# Reshaping a minibinder against a GntR-type helix-turn-helix protein

The target is an HTH gntR-type domain-containing protein from Actinomycetes: MTEDTDGWLTGKQVYDRIAERLRAQITAGHYPPAGALPSEAALAQRFRVARSTVRRALAVLEEEGLIDTMPGAGRRVKDPERRAALYRYQEIAAEVREQIITGVLAVGTALPSESALRRRYGASRNTVRQALAELEGEGLVVTLHGKGRFVRPAAL

The starting design is a 68-residue minibinder: SDEERSRADIPRFVLLAEKADRAGDPELNAAVQAYFQMLKAGEGSVDEDGRTLRALEEMYREVKRRQQ

Co-folded model of the target and the binder:
């Protein structure tokens, strides 16, 4: 309870409380890994609120990384292992990016192999590939077919 | 091996590309970009013996002579 919520929008307090309740249920394992949440309509009925209030609550949980919205399939609790893998590739990408920016990995040089990155970071092949794809999408890395991945120079 | 030599040429090419960019010669820069696209695509055994890279380096030296 905070004084900042008193006298302000009661809608904010309501969807925050719904998000808190659902977060607790997810954390306690009330839904199986990748399990579907009740529909917006069902949640609105259960909590006796408008569907827009439920959407706001679900958006909070999605922003926190606890659930996914799947077109045509509703919302699902994220698989804990899948969530950990998503964070892991972002961490690997951030570390390699820092090495490129600071010059530890020099422009025009080969990145460590996928195998070396897997060993260094203790990560799956798919996690390493996701990290490399992120770096390539940012323009920091280029794949030269048959030669590997290289730190991309600005002139190219 | 030829693959190892070809991969070892990438730092040389990157250095050339940076120098060519600073020199600002449009024909040289177009050649540098064409070579880069060939490397990305992996067309055939692209420049395994380094002949094309050496030709680009010579082209750069000629550009520099003209700018002096």
């Amino acid at each position: 309870m905070t004084e900042d919520t008193d006298g302000w929008l009661t809608g904010k307090q309501v969807y925050d409380r719904i998000a808190e309740r659902l977060r607790a249920q997810i954390t306690a394992g009330h839904y199986p890994p990748a399990g579907a949440l009740p529909s917006e309509a069902a949640l609105a009925q259960r909590f006796r609120v408008a569907r827009s209030t439920v959407r706001r609550a679900l958006a909070v949980l999605e922003e926190e990384g606890l659930i996914d919205t799947m077109p045509g399939a509703g919302r699902r609790v994220k698989d804990p292992e899948r969530r950990a893998a998503l964070y892991r590739y972002q961490e690997i990408a951030a570390e390699v990016r820092e090495q490129i920016i600071t010059g530890v990995l020099a422009v025009g040089t080969a990145l460590p192999s996928e195998s070396a990155l897997r060993r260094r970071y203790g990560a799956s092949r798919n996690t390493v590939r996701q990290a490399l794809a992120e770096l390539e999408g940012e323009g920091l890395v280029v794949t030269l077919h048959g030669k590997g991945r290289f730190v991309r120079p600005a002139a190219l | 091996s030829d693959e190892e030599r070809s991969r070892a040429d990438i730092p040389r090419f990157v250095l050339l590309a940076e120098k060519a960019d600073r020199a600002g010669d449009p024909e040289l820069n177009a050649a540098v970009q064409a070579y880069f696209q060939m490397l990305k695509a992996g067309e055939g055994s692209v420049d395994e013996d380094g002949r094309t890279l050496r030709a680009l380096e010579e082209m750069y030296r000629e550009v520099k002579r003209r700018q002096q």

The site centres on target strand residues V142, L144, K147 and F150, flanked by the V107–A110 loop and the tail from R152 to L156. On the binder's first helix, S6 and R7 hydrogen-bond to target K147, I10 lies across the strands, V14 bridges loop and tail, and F13, A17 and D21 meet the tail. The second helix contributes Q33, F36 and K40.

All structures and binding outcomes here are computed predictions, not measurements. Each step mutates the best design so far, called the reference. Residues numbered above 100 are the target's; the others mentioned are the binder's.

## 1. S6D, E18D and F36S

The S6D/E18D/F36S variant shows greatly reduced predicted binding and cannot be placed reliably on the target. Serine gives up the ring that F36 lays against target V142 and L156, a plausible cost, although the S6 hydrogen bond to K147 is also at stake. The starting design remains the reference.

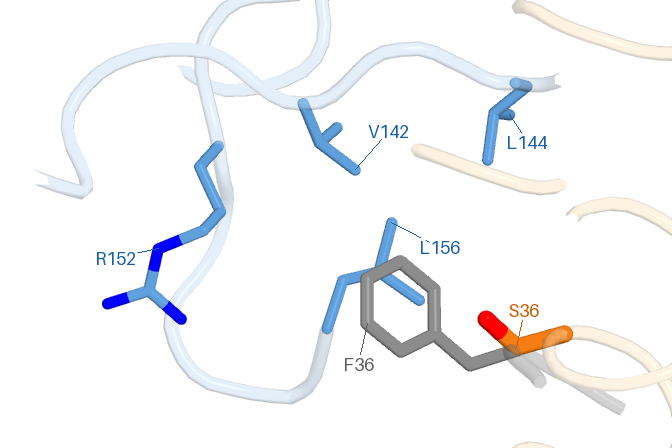
F36S beside target V142, L144, R152 and L156, with the old side chain gray, the new one orange and target residues blue. The close-ups each come from a single predicted structure, whose polar contacts are dashed; the text follows the consensus of the predictions, so the two can differ.

## 2. R7H and P11H

The R7H/P11H variant is predicted to bind far better and becomes the reference. H7 keeps the hydrogen bond to the target's K147 backbone, but rests against A110 and F150 instead of K147. H11 sits against G108, which proline only grazed. Both rings seem to improve the fit beside the loop, and their contributions cannot be separated.

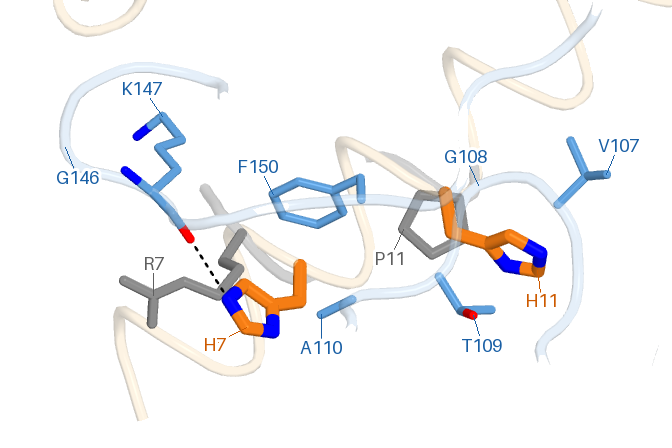
R7H and P11H with target G108, A110, K147 and F150.

## 3. A17T and Q33R

With A17T and Q33R, the binder ends up binding far worse in the prediction. T17 still meets target L156, but R33 loses glutamine's hydrogen bond to the A155 backbone, and binder F13 comes off L156. This suggests a loosened hold on the tail. Neither mutation is kept.

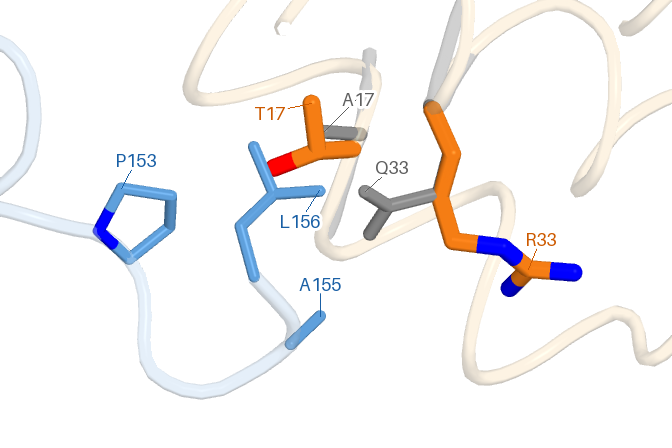
A17T and Q33R with target P153, A155 and L156.

## 4. I10H, D21Y and Q33L

Together, I10H, D21Y and Q33L are expected to be highly detrimental, so the reference stands. No dependable complex emerges. Histidine puts a polar ring where I10 fits among target L144, K147 and F150; tyrosine adds bulk beside A155; and leucine cannot make Q33's hydrogen bond. Any of these could contribute.

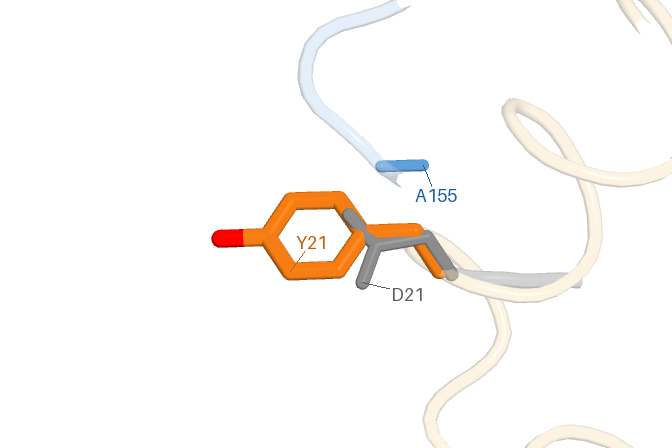
D21Y, laid onto the earlier design's pose, beside target A155.

## 5. E18H and G42Q

When E18H and G42Q enter the reference, predicted binding declines sharply, and both are dropped. In the reference, E18 leans on target P153, while G42, in a binder loop, just reaches H145. That loop may need glycine's flexibility, but the variant's placement is uncertain and these light contacts do not explain the loss.

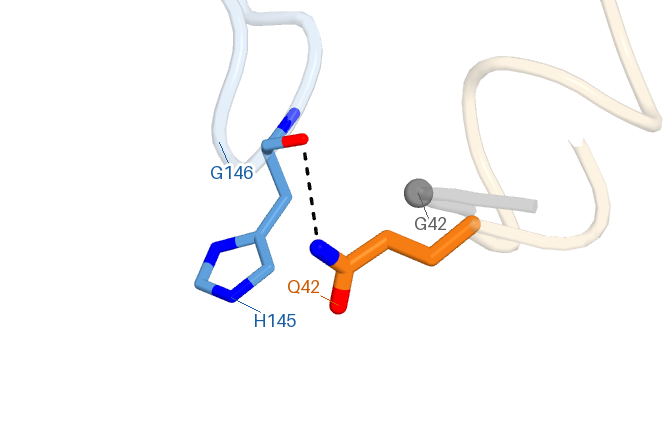
G42Q near target H145 and G146.

## 6. V32W and L39M

If the binder takes V32W and L39M, its complex is expected to form far less readily. L39 normally rests against target L144, and V32 skims L156. Tryptophan may crowd that edge, or flexible methionine may fit less well; there is no trustworthy pose to decide. The reference is unchanged.

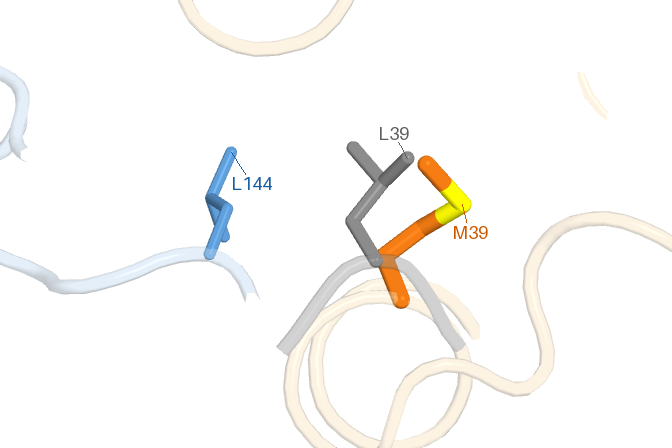
L39M beside target L144.

## 7. E18D and K40H

The E18D/K40H variant shows much weaker computed binding and is set aside. The shorter D18 no longer reaches target P153, and H40 only brushes the strand where lysine lay against V142. Lost packing apparently outweighs both a new contact between binder F36 and target L144 and the removal of a positive charge near R152.

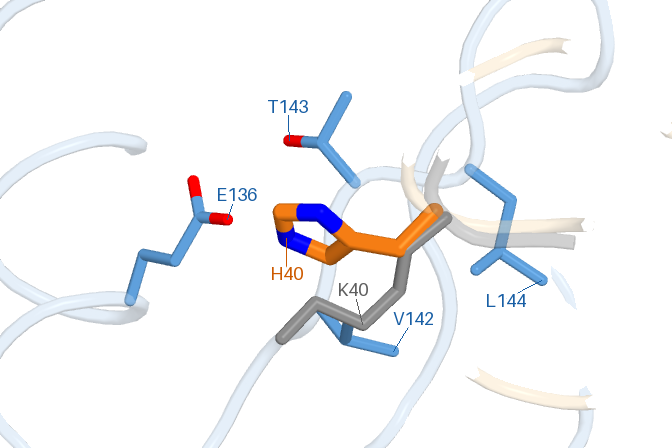
K40H with target E136, V142, T143 and L144.

## 8. I10L and F36A

The I10L/F36A variant is modelled as binding far worse, with no well-defined complex, and is discarded. Alanine cannot cover target V142, R152 and L156 as F36 does. Leucine keeps position 10 hydrophobic, though its different branching could also disturb the fit against L144 and F150.

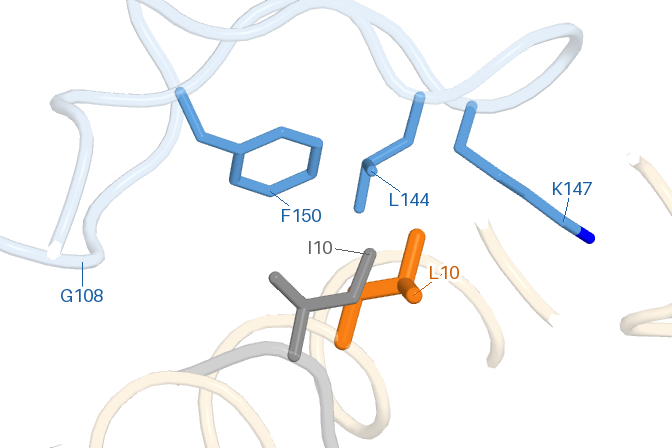
I10L with target G108, L144, K147 and F150.

## 9. E18V and K40A

As for E18V and K40A, predicted binding ends up much poorer, and neither is retained. The variant's orientation is unresolved, but as in step 7, the side chains meeting target P153 and V142 both get shorter. Lysine's long aliphatic stem may be useful despite its charge.

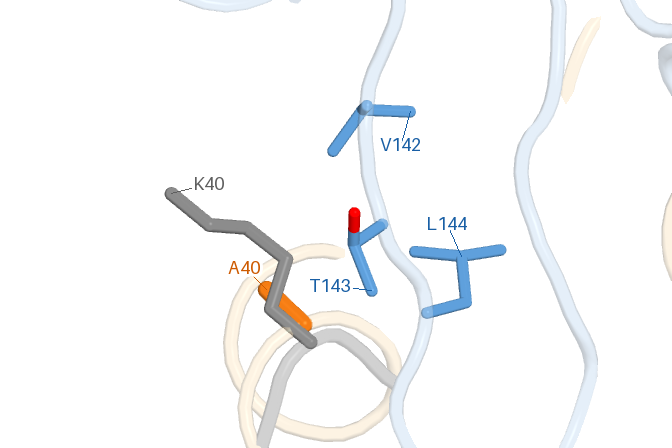
K40A, laid onto the earlier design's pose, with target V142, T143 and L144.

## 10. E18Q and F36Y

E18Q with F36Y is predicted to be strongly detrimental, and the reference holds. Q18 still meets target P153, and Y36 keeps V142 and L156 while leaving R152. Binder Q33 loses its hydrogen bond to A155, though K40 also moves away from R152's like charge. These modest shifts do not clearly account for so large a drop.

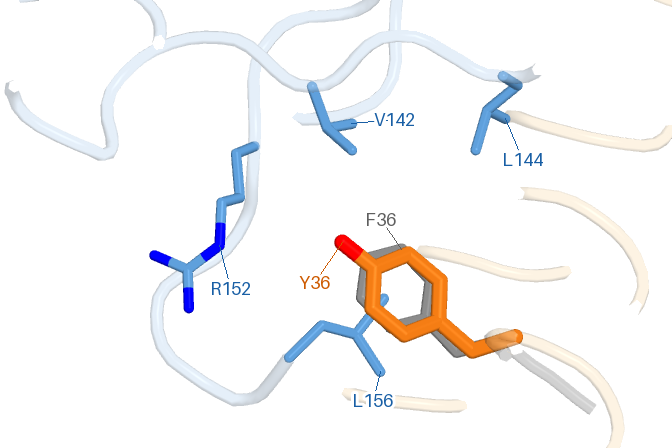
F36Y with target V142, L144, R152 and L156.

## 11. E18R and L39K

When E18R and L39K are introduced, modelled binding falls steeply, leaving no credible pose and the same reference. Lysine brings a charge to where L39 meets hydrophobic target L144, which could be costly to bury. The charge reversal beside P153 may contribute too.

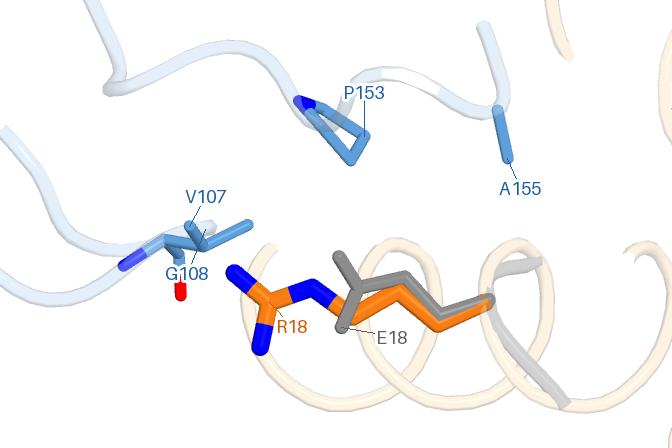
E18R, laid onto the earlier design's pose, with target V107, G108, P153 and A155.

## 12. F13M, V14T and F36V

If the binder undergoes F13M, V14T and F36V, the complex is predicted to form much less readily. Its geometry is uncertain, but the mutations remove the aromatic rings on target L156 and add a hydroxyl where V14 meets V107, G108 and P153. Thinner hydrophobic cover is the likely problem. None carries forward.

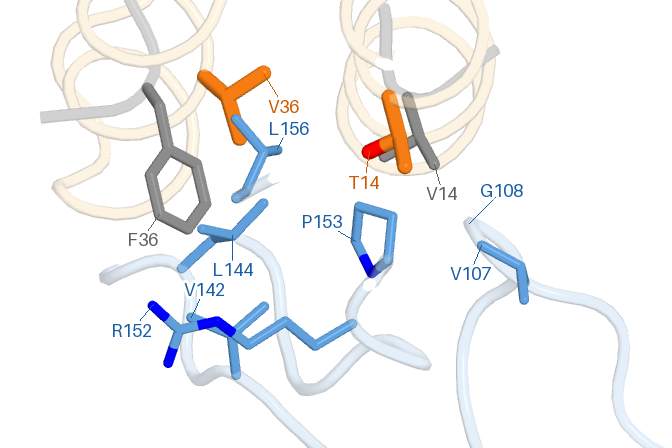
F36V and V14T, laid onto the earlier design's pose, with target V107, V142, P153 and L156.

## 13. E3R and V14F

The E3R/V14F variant shows improved predicted binding and becomes the reference. F14 gives up target V107, keeps G108 and P153, and extends to F150 and L156, linking strand, loop and tail. Binder E18 gains hydrogen bonds to the A154 and A155 backbone as Q33 loses its own. Position 3 makes no lasting contact before or after, so the ring is the likelier cause, although it is not tested alone.

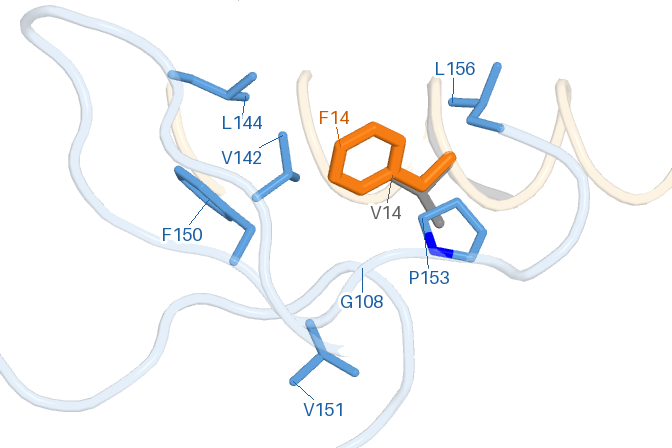
V14F with target G108, F150, P153 and L156.

## 14. F14Y and Q33Y

The F14Y/Q33Y variant is expected to bind far worse and is not kept. Without a reliable structure, one reading is that the Y14 hydroxyl is poorly accommodated among target F150, P153 and L156. Q33 now only grazes the tail, but a bulky ring there might crowd it.

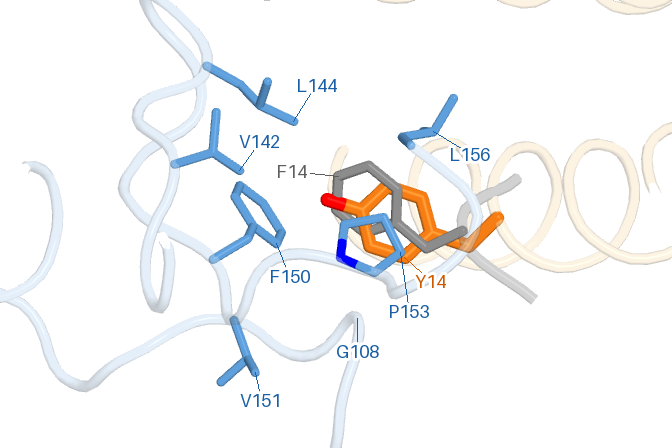
F14Y with target G108, F150, P153 and L156.

## 15. H11N and F14L

With H11N and F14L, the binder ends up with weaker computed binding, so H11 and F14 stay. N11 trades histidine's hydrogen bond to the target's V107 backbone for one to G108, and loses T109. L14 retains G108, F150 and P153 but falls short of L156. The smaller side chains seem to fit while covering less surface.

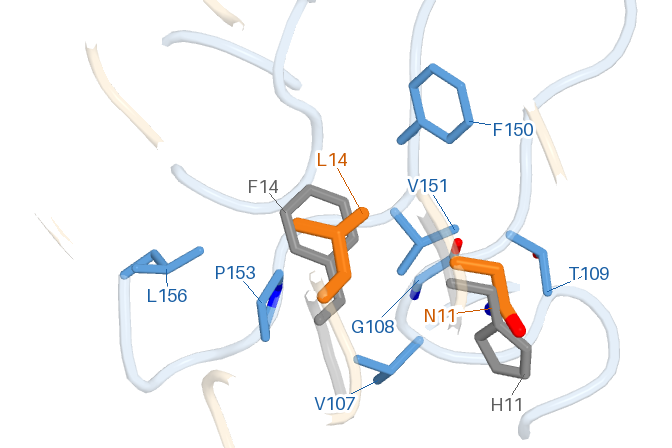
F14L and H11N with target V107, G108, T109, F150, P153 and L156.

## 16. F13D and F36Y

Relative to the reference, F13D with F36Y is predicted to be very harmful, and the pair is dropped. No convincing arrangement is found. Aspartate replaces a ring lying on target L156 with a charge, a poor partner for leucine. The share due to Y36 cannot be separated.

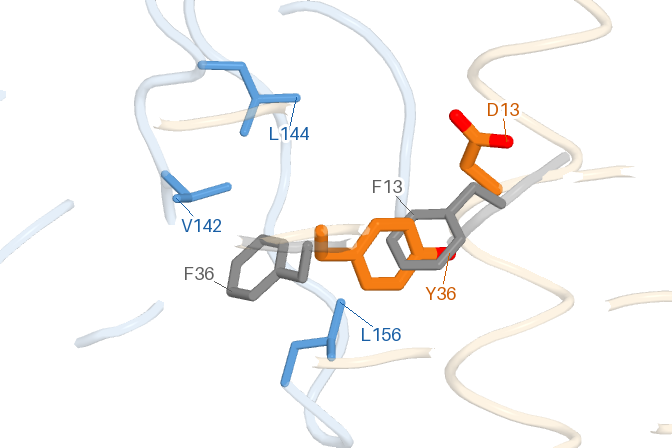
F36Y and F13D, laid onto the earlier design's pose, with target V142, L144 and L156.

## 17. D9S, E18I and F36Y

When D9S, E18I and F36Y are introduced, predicted binding improves, and all three join the reference. I18 forfeits glutamate's hydrogen bonds to the tail but offers target P153 a hydrophobic partner, which may compensate. Y36 meets V142 and L156 as phenylalanine did, position 9 has no steady contact either way, and binder F13 slips off L156.

The contacts do not identify the source of the gain. Tyrosine at 36 is evidently acceptable here, so the losses in steps 10 and 16 may reflect its companion mutations or background.

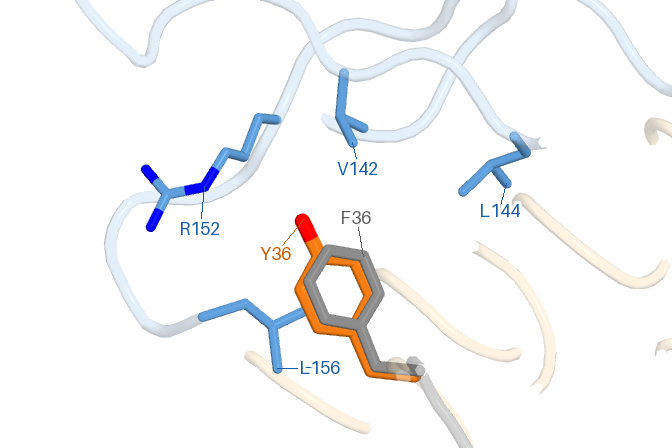
F36Y with target V142, L144, R152 and L156.

## 18. S6Y and F14V

If the binder takes S6Y and F14V, its complex is expected to form far less readily, and the reference stays. The variant has no settled placement. Valine probably cannot span target G108, L144, F150, P153 and L156 as F14 now does, and tyrosine is unlikely to reproduce serine's hydrogen bond to K147.

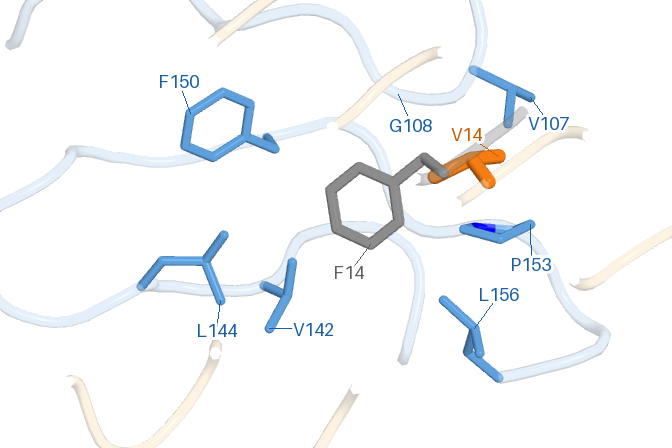
F14V with target G108, L144, F150, P153 and L156.

## 19. F14H and L39F

The F14H/L39F variant is predicted to bind much worse and is rejected. Histidine brings polarity into F14's largely hydrophobic seat, while F39 adds bulk against target L144. Either could upset the fit, but the pose is too uncertain to tell.

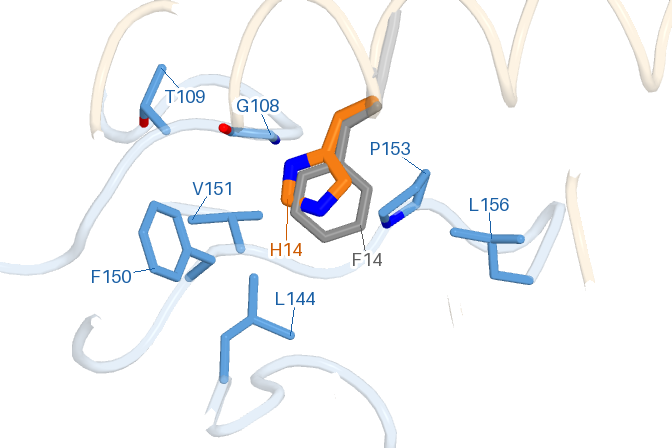
F14H, laid onto the earlier design's pose, with target G108, L144, F150, P153 and L156.

## What the target wants

The best design comes from step 17. It carries E3R, R7H, D9S, P11H, V14F, E18I and F36Y, has a confidently modelled interface, and is predicted to bind far better than the start.

Its sequence is: SDRERSHASIHRFFLLAIKADRAGDPELNAAVQAYYQMLKAGEGSVDEDGRTLRALEEMYREVKRRQQ

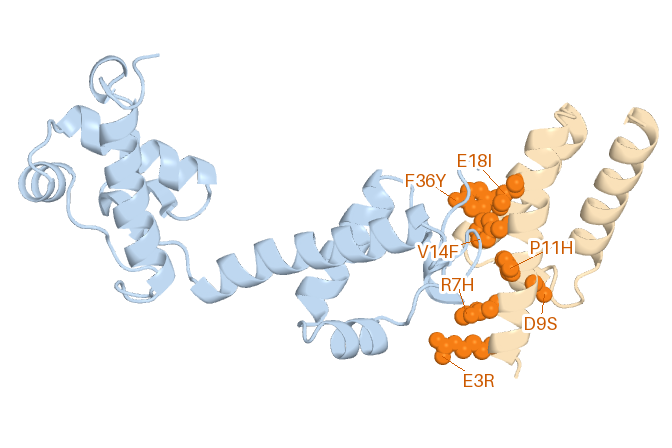
The final complex, with the target pale blue, the binder pale orange and side chains that differ from the start as orange spheres.

Every step combines mutations, so single-position preferences are inferences. The predictions favor a hydrophobic centre: binder I10 against target L144, K147 and F150, and F14 reaching from the strands to loop and tail. On the second helix, they favor an aromatic ring at 36 over V142 and L156, leucine at 39 against L144, and lysine's long stem at 40 along V142.

Around that centre, they favor serine at 6 and histidine at 7 for hydrogen bonds to target K147, with H7 and H11 covering the G108–A110 loop. Binder A17, I18 and D21 line the target's tail, although isoleucine is the only replacement at 18 to appear in an improved design.

The predictions argue against polar groups at binder positions 10 and 14, charges at 13 and 39, smaller side chains at 14, 36 and 40, and extra bulk at 6, 32 and 33.